User: A binder has to make up for the water it strips from a protein's polar groups while fitting closely against the nonpolar ones. How does that play out for a 92-residue minibinder against molybdopterin oxidoreductase?

Target: MEKRELTCIVCPNGCHLVVEVEGKEIVNISGYECKRGLKYAEDEIIMPKRTLTTTVKAEGGHLPVVSVRTKEPIPKELLNKAVYELSRITVKPPINVGDVIVKNILSTGVDVIATRALYSK

Starting binder: MTLEELLKNPEKFAEEIFGGDKELMKELLKLPNVVFVLGPEYGDDIEVHVPRTKEEGRAILMIMAENILEAAKDPNFKYDYIEIIFEEEFFQ

The two are predicted to dock like this:
């Protein structure tokens, strides 16, 4: 049995959460004071999420690629598919930091945005 | 995770980075070049680049160098692992 300790970031009290895990299964969650804290603990253990940074092909830009990232973390299990999907996209300048390159990547509700500007040649 | 650890335990790498789908990981690794960068909170941030041409590879290296320089200026920033995987022929 493994214990994972978290600080709840969705609760104003900053609850100290303890999640007991056996393999991939949650055995117990304690320290939460509300449903949001419970949900937060479950999400961090059962569906780990990651912010993905990658590059997308660009045509006609001062660089042949533009740096992008997911605006929010996405499920870890979708990272490979996200990289694959983004590797097949081509964009054109001008691109500004924060521009949405892909909306709702893999139906996650998360947009992929540019992290660097791309200028025309 | 180091390159040696990755080569010995692809299933563990798949579980840590790609949610345990080692078949999709094998498919990704068939691409000519893949670059992985793990952030300071292991598994919280991931950087993956797939250069398809020498020009893209050079641009990606320049972008990564700028990111590393910015990280070096931050005394609180920690990288646990940086791995770059390129097929030798990509840069010929």
């Amino acid at each position: 049995m493994e214990k994972r300790e978290l600080t709840c970031i969705v609760c104003p009290n900053g609850c100290h959460l303890v999640v007991e895990v056996e393999g991939k299964e949650i055995v117990n969650i304690s320290g939460y004071e509300c449903k949001r804290g419970l949900k937060y603990a479950e999400d961090e253990i059962i569906m780990p999420k990651r912010t993905l940074t990658t590059t997308v092909k660009a045509e006609g830009g001062h660089l042949p690629v533009v740096s992008v990232r997911t605006k929010e973390p996405i499920p870890k299990e979708l990272l490979n598919k996200a990289v694959y999907e983004l590797s097949r996209i081509t964009v054109k300048p001008p691109i500004n930091v924060g521009d949405v390159i892909v909306k709702n990547i893999l139906s996650t509700g998360v947009d992929v945005i540019a992290t660097r500007a791309l200028y025309s040649k | 995770m180091t390159l040696e650890e990755l080569l010995k335990n692809p299933e563990k790498f798949a579980e840590e980075i790609f949610g345990g789908d080692k078949e999709l990981m094998k498919e990704l690794l068939k691409l000519p070049n893949v670059v992985f960068v793990l952030g300071p909170e292991y598994g919280d941030d991931i950087e993956v680049h797939v250069p398809r041409t020498k020009e893209e590879g050079r641009a990606i290296l320049m972008i990564m160098a700028e990111n590393i320089l910015e990280a070096a200026k931050d005394p609180n920033f920690k990288y646990d692992y940086i791995e770059i995987i390129f097929e030798e022929e990509f840069f010929q």

Advisor: Exposed backbone needs hydrogen-bond partners, charges need compensation, and hydrophobic side chains need cover. All structures and binding effects here are computed estimates, untested by experiment. Residues belong to the binder unless I assign them to the target.

User: Is the mutant with D44V, E55D and N67I an improvement or a regression?

Advisor: A predicted regression. It removes a loop charge and, in helix 4, shortens an acid and makes an amide hydrophobic. Neither it nor the start has a reliable placement on the target, so contacts offer no explanation.

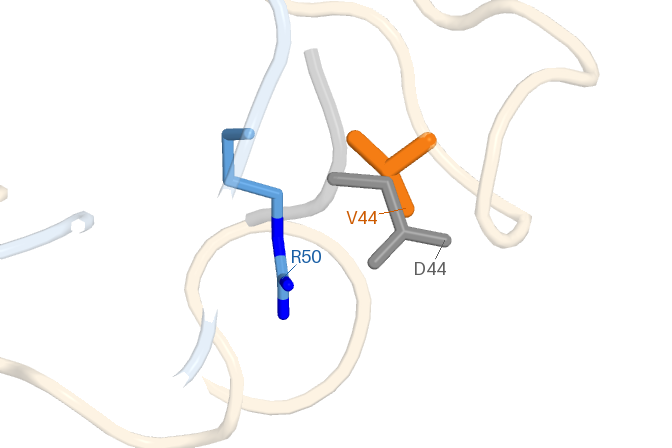
Binder substitution D44V near target R50, with the old side chain gray, the new one orange and the target blue. The close-ups each come from a single predicted structure, whose polar contacts are dashed; the text counts only contacts that most of the models share.

User: Could I46V, I63E and F90Y boost binding?

Advisor: No, they are expected to reduce it. Strand 2 loses a little bulk, helix 4 gains an acid and helix 5 a hydroxyl, but the binding geometry remains uncertain.

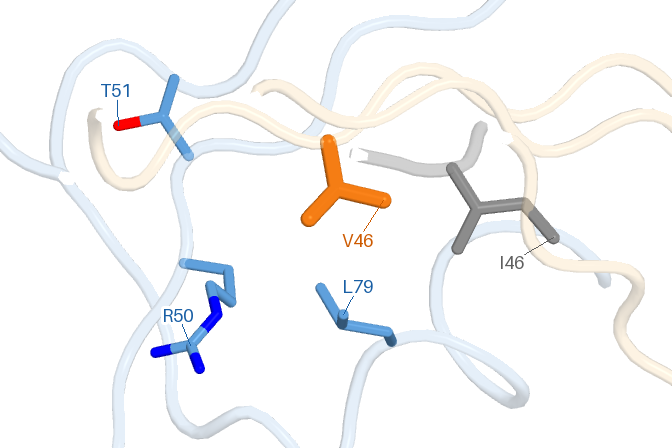
I46V near target R50, T51 and L79, with the old binder overlaid on the new pose.

User: Are F18I, H49D and I63E likely to make the binder stickier?

Advisor: No, it is predicted to be less sticky. Helix 2 loses an aromatic ring, while strand 2 and helix 4 gain negative charge. No dependable interface emerges to interpret.

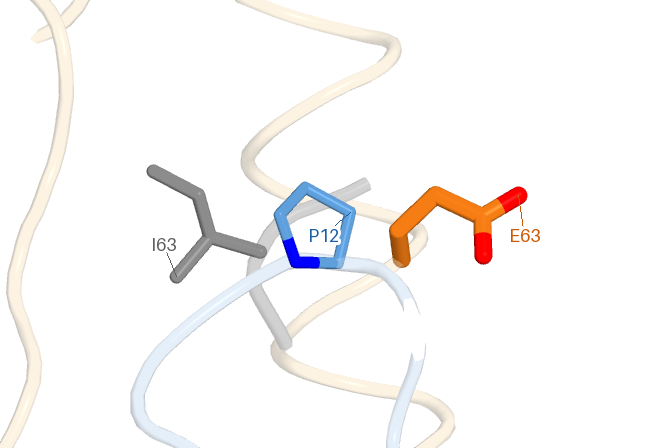
I63E near target P12, with the old binder overlaid on the new pose.

User: Are E16Q, H49T, E56W and I63Y likely to be harmful?

Advisor: Yes, harm is predicted. Removing acids, shrinking position 49 and adding aromatics to helix 4 still leaves the docking unresolved. The start remains the current lead.

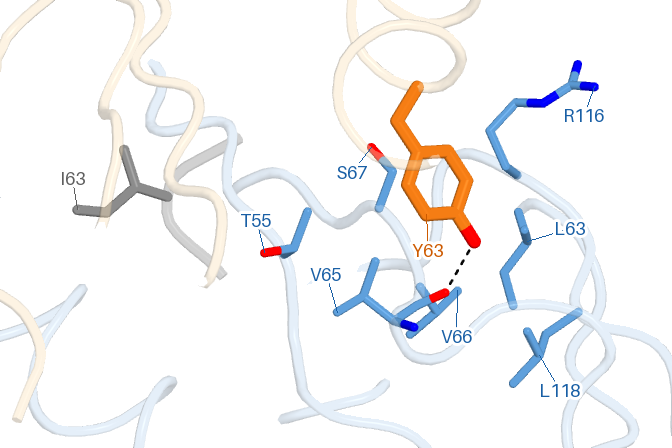
I63Y near target T55, V65, S67 and R116, with the old binder overlaid on the new pose.

User: How would you tag Y42E, G57K and F86N: better, worse or tie?

Advisor: Better, by a large predicted margin, and this becomes the current lead. The binder now has a defined placement, yet loop residue E42, K57 in helix 4 and N86 in strand 3 make no consistent target contact. They may act through the binder's own fold, and none can be credited alone.

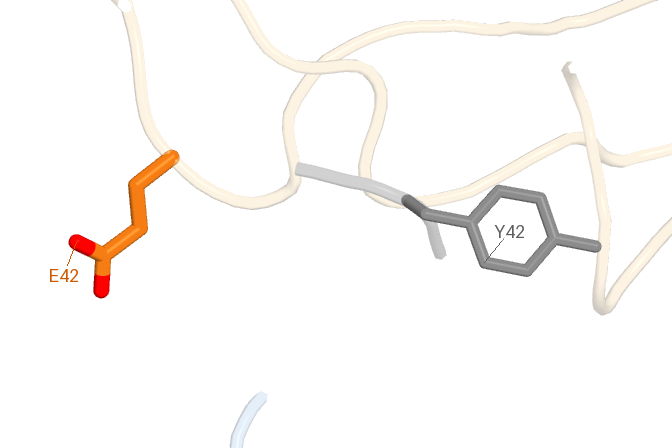
Y42E, with the old binder overlaid on the new pose and no target residue close enough to draw.

User: Do E47H, E66D and F90L cost us anything?

Advisor: Yes, a great deal of predicted binding. Position 47 still rests against target T53, and the shorter acid at 66 keeps its salt bridge to target R116. Leucine at 90 retains phenylalanine's contacts with target N80 but loses target V83. H49 and V50 also lose packing against target T55 and S87, respectively, suggesting a looser fit.

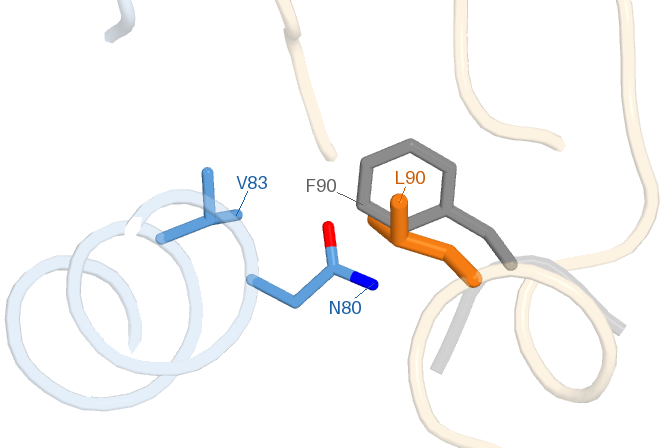
F90L near target N80 and V83, with the old binder overlaid on the new pose.

User: Do I60M, I63R and F91Y bring an improvement or a regression?

Advisor: A large predicted regression, with no reliable docking. In the current lead, I60 lies against target T55, I63 grazes target T55 and V65, and F91 nestles against target V83 and Y84. Added flexibility, charge or polarity may disturb that packing.

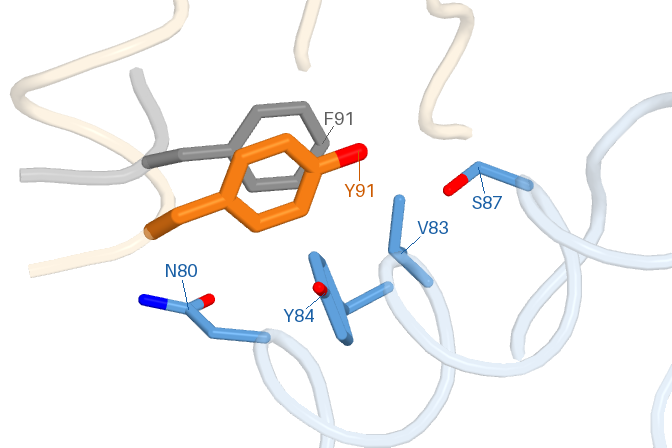
F91Y near target N80, V83, Y84 and S87.

User: Could E11L, E55K, N67D and E89D boost affinity?

Advisor: Yes, a boost is predicted, and all four carry forward into the current lead. N67 has no stable partner, whereas D67 forms a salt bridge with target R116, whose guanidinium group suits a carboxylate. H49 gains a hydrogen bond to the backbone of target T55, although I46 loses target L79 and F90 loses target V83. Positions 11 and 89 have no lasting contacts either way, and 55 still only brushes target P64. The salt bridge is a plausible cause, but N67D is not tested alone.

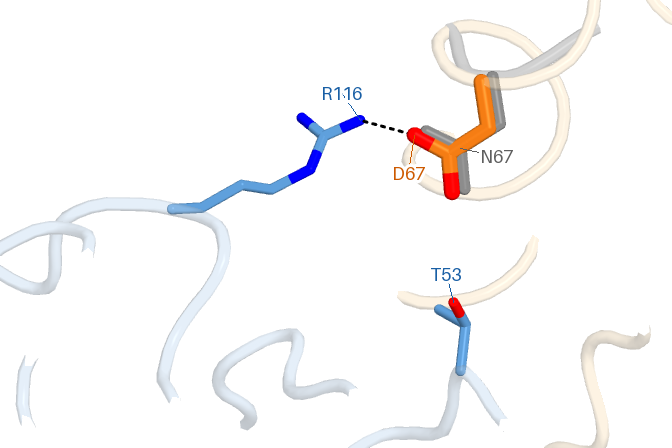
N67D near target T53 and R116, with the old binder overlaid on the new pose.

User: Would G43L, H49Q and D67E make it stickier?

Advisor: No, far less sticky in the prediction, and its placement becomes uncertain. H49 ordinarily lies along target T53, T54 and T55, hydrogen-bonding to the last, and glutamine may not reproduce that fit. Lengthening D67 could also strain its bridge to target R116, while leucine could crowd the loop where G43 skims target R50.

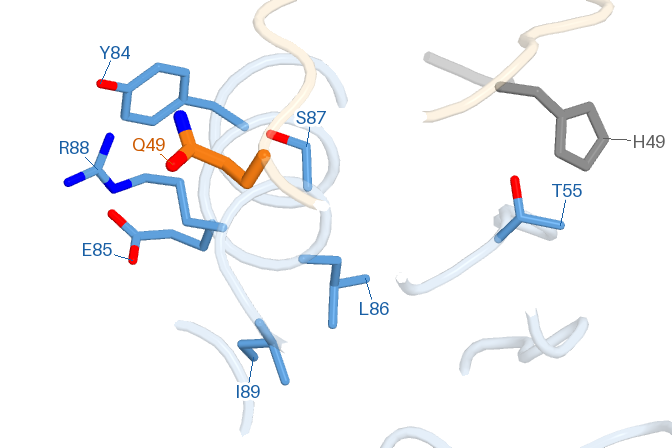
H49Q with target T55, Y84 and S87, the mutant overlaid on the earlier pose.

User: Would E42H, I60Q and I63Q harm binding?

Advisor: Yes, they are predicted to. Position 42 stays without a steady partner. Q60 keeps isoleucine's packing against target T55 and adds a hydrogen bond. Q63 stays against target R116 but trades a backbone hydrogen bond to it for bonding and packing with target S67. I46 and F90 regain target L79 and V83, yet H49 loses its bond to the target backbone and E66 its packing against target R116. The new hydrogen bonds may not repay the cost of desolvating the amides.

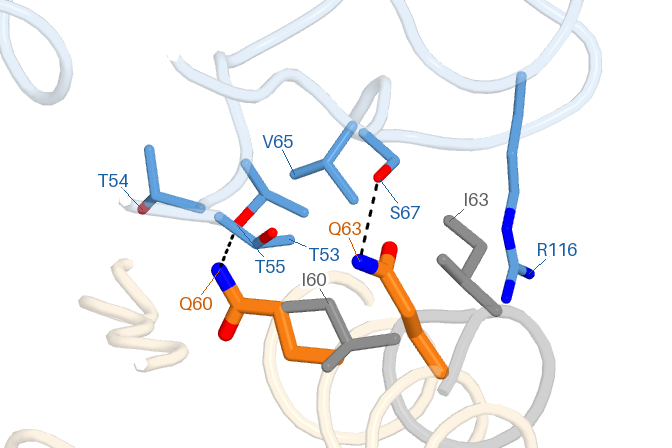
I63Q and I60Q near target T55, V65, S67 and R116.

User: Better, worse or tie for E56Y, I63D and E66Y?

Advisor: Worse, by a wide computed margin, with no trustworthy pose. These helix 4 positions all touch the target in the current lead: E56 meets target P64 and V65, while I63 and E66 engage target R116. Tyrosine cannot replace E66's salt bridge, and aspartate offers less packing surface than isoleucine, so both may contribute.

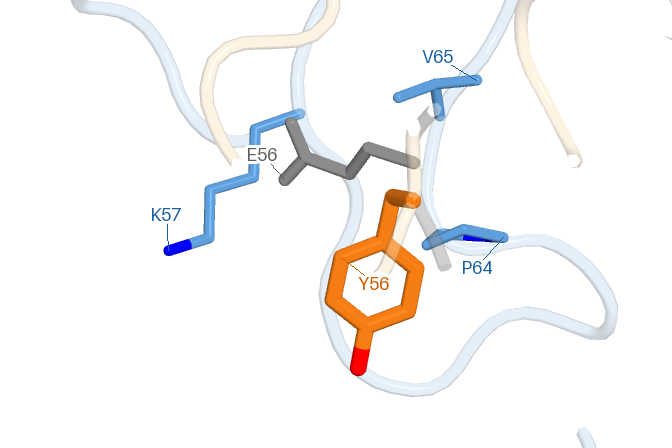
E56Y near target K57, P64 and V65, the mutant overlaid on the earlier pose.

User: Is there a cost to R52L, E66T and F90H?

Advisor: Yes, a heavy predicted loss, and the docking is unresolved. Leucine lacks the polar side chain of R52, which hydrogen-bonds to target S87. Threonine cannot form E66's salt bridge to target R116, and histidine makes the ring beside target N80 smaller and more polar. Any of these could matter.

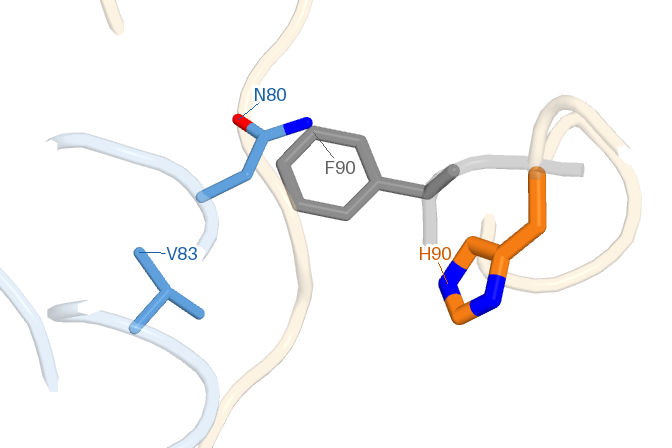
F90H near target N80 and V83, the mutant overlaid on the earlier pose.

User: Is the I46A, E47L, K55R and D67S mutant an improvement or a regression?

Advisor: A large modelled regression. A46 keeps the backbone pairing with target T51 and T53 but loses isoleucine's packing against target R50 and L52. S67 hardly reaches target R116, giving up the salt bridge. L47 still meets target T53, while R55 settles against target P64 but nears the like charge of target K121. H49 and E66 also lose contacts, although F90 regains target V83. Reduced packing and poorer charge pairing probably combine.

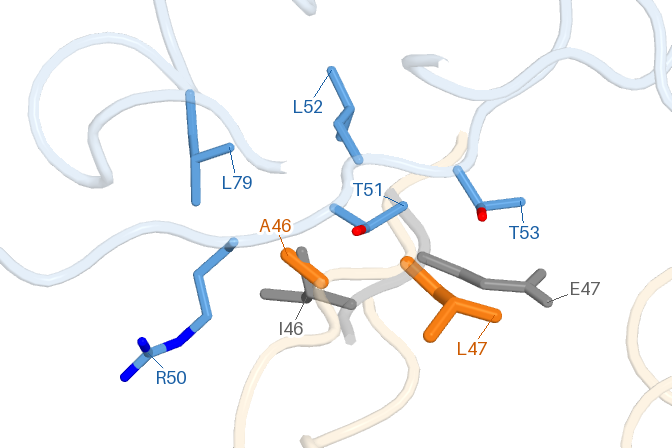
I46A and E47L near target R50, T51, L52, T53 and L79.

User: Could E47Q, E56M, A59K and N76V strengthen binding?

Advisor: No, predicted binding falls sharply. Q47 keeps target T53 and K59 keeps target P64, as does M56, which loses target V65. V76 drops a faint contact with target P12. I63 gains packing against target L63, and D67 a hydrogen bond to target S67, but H49 loses target T54 and its hydrogen bonds to target T55. Changes in the helix may be unsettling the strand.

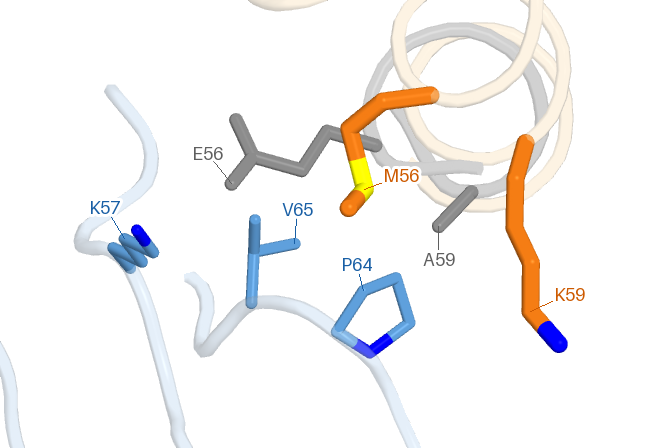
E56M and A59K near target K57, P64 and V65.

User: Are E47H, R52H and E66D likely to make it stickier?

Advisor: No, predicted binding is about unchanged, so the current lead stays. H47 preserves the contact with target T53, H52 swaps a hydrogen bond to target S87 for packing, and D66 retains both packing and salt bridge with target R116. E47H and E66D also appear in the much poorer F90L mutant, which casts suspicion on F90L, though the backgrounds differ.

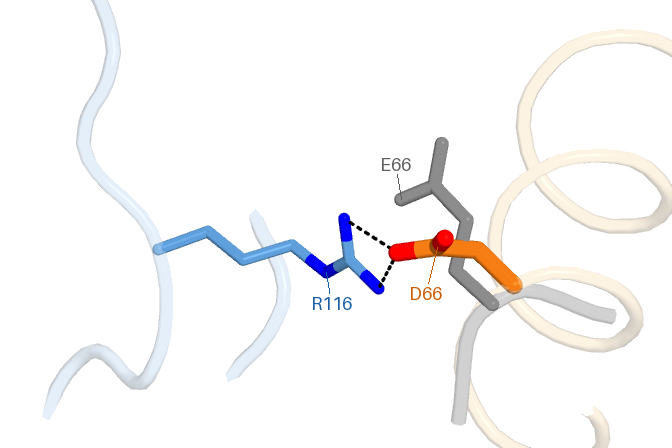
E66D beside target R116.

User: Are D44Y, R52D, K55L and F90M likely to hurt?

Advisor: Yes, severe harm is predicted, leaving no dependable placement. In the current lead, D44 pairs backbones with target T51, R52 bonds to target S87, K55 brushes target P64 and F90 sits against target N80. Reversing the charge at 52 or removing the ring at 90 could matter, but the effects cannot be separated.

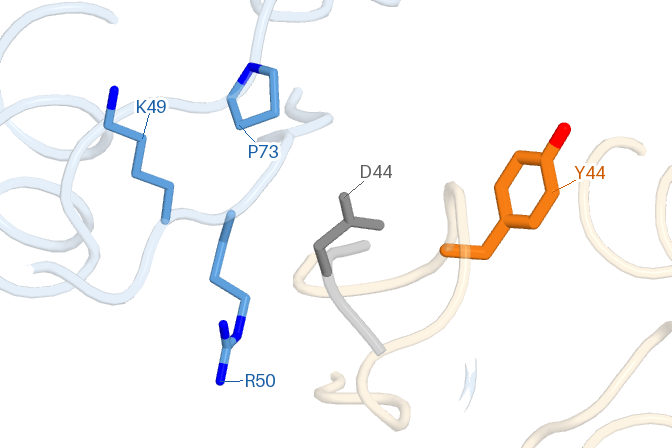
D44Y near target K49, R50 and P73, the mutant overlaid on the earlier pose.

User: Which tag fits I46V, H49I, I63E and F90Y: better, worse or tie?

Advisor: Worse, with a large predicted drop. V46 keeps its backbone pairing but exchanges target L52 for target L79. E63 replaces isoleucine's contacts with target R116 by a salt bridge, Y90 adds a hydrogen bond to target N80 and packing against target V83, and R52 engages target S87 more fully. However, I49 only grazes target T55, without histidine's packing and hydrogen bonds. That loss may outweigh the additions.

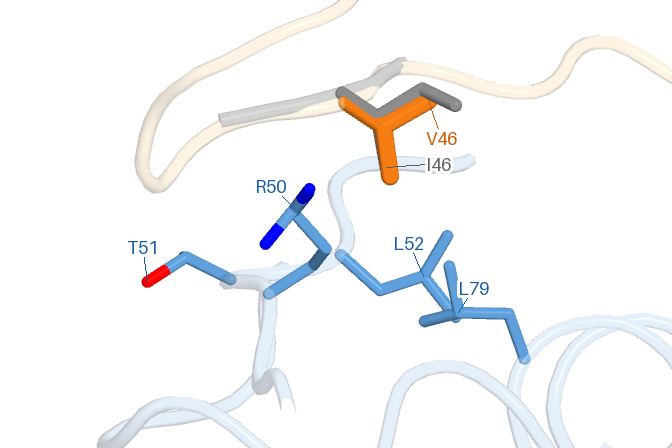
I46V near target R50, T51, L52 and L79.

User: Which design comes out best overall?

Advisor: The current lead, carrying Y42E, G57K and F86N together with E11L, E55K, N67D and E89D. It is predicted to bind far better than the start, with a confidently modelled interface.

Final binder: MTLEELLKNPLKFAEEIFGGDKELMKELLKLPNVVFVLGPEEGDDIEVHVPRTKKEKRAILMIMAEDILEAAKDPNFKYDYIEIINEEDFFQ

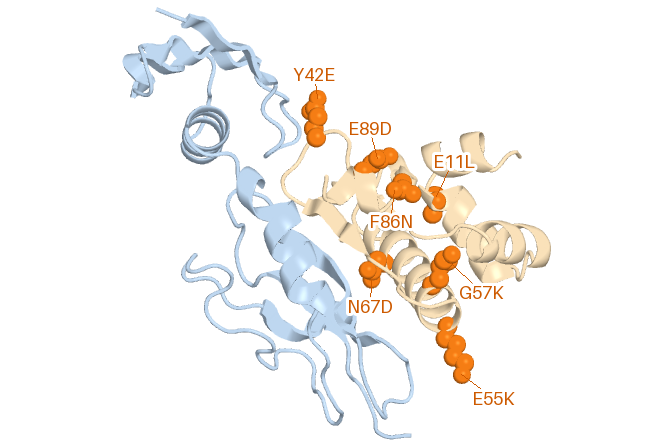
The whole final complex, with the target pale blue, the binder pale orange and side chains that differ from the start as orange spheres.

User: What does this target want from a binder?

Advisor: The predictions favor a strand and adjoining loop that pair backbones with target T51 and T53 through D44, I46 and V48. Hydrophobic I46 and V48 cover target L52, and histidine at 49 combines packing with hydrogen bonding at target T55.

In helix 4, they favor acids at 66 and 67 for target R116, isoleucines at 60 and 63 against target T55 and R116, and E56 and A59 beside target P64. Phenylalanines at 90 and 91 cover target N80, V83 and Y84, while R52 reaches target S87.

Histidines at 47 and 52 with aspartate at 66 appear tolerated. The predictions argue against shrinking I46, replacing H49, making I63 polar, altering either phenylalanine or removing the acids facing target R116. Each of these cautions is an inference, because the substitutions always come in groups.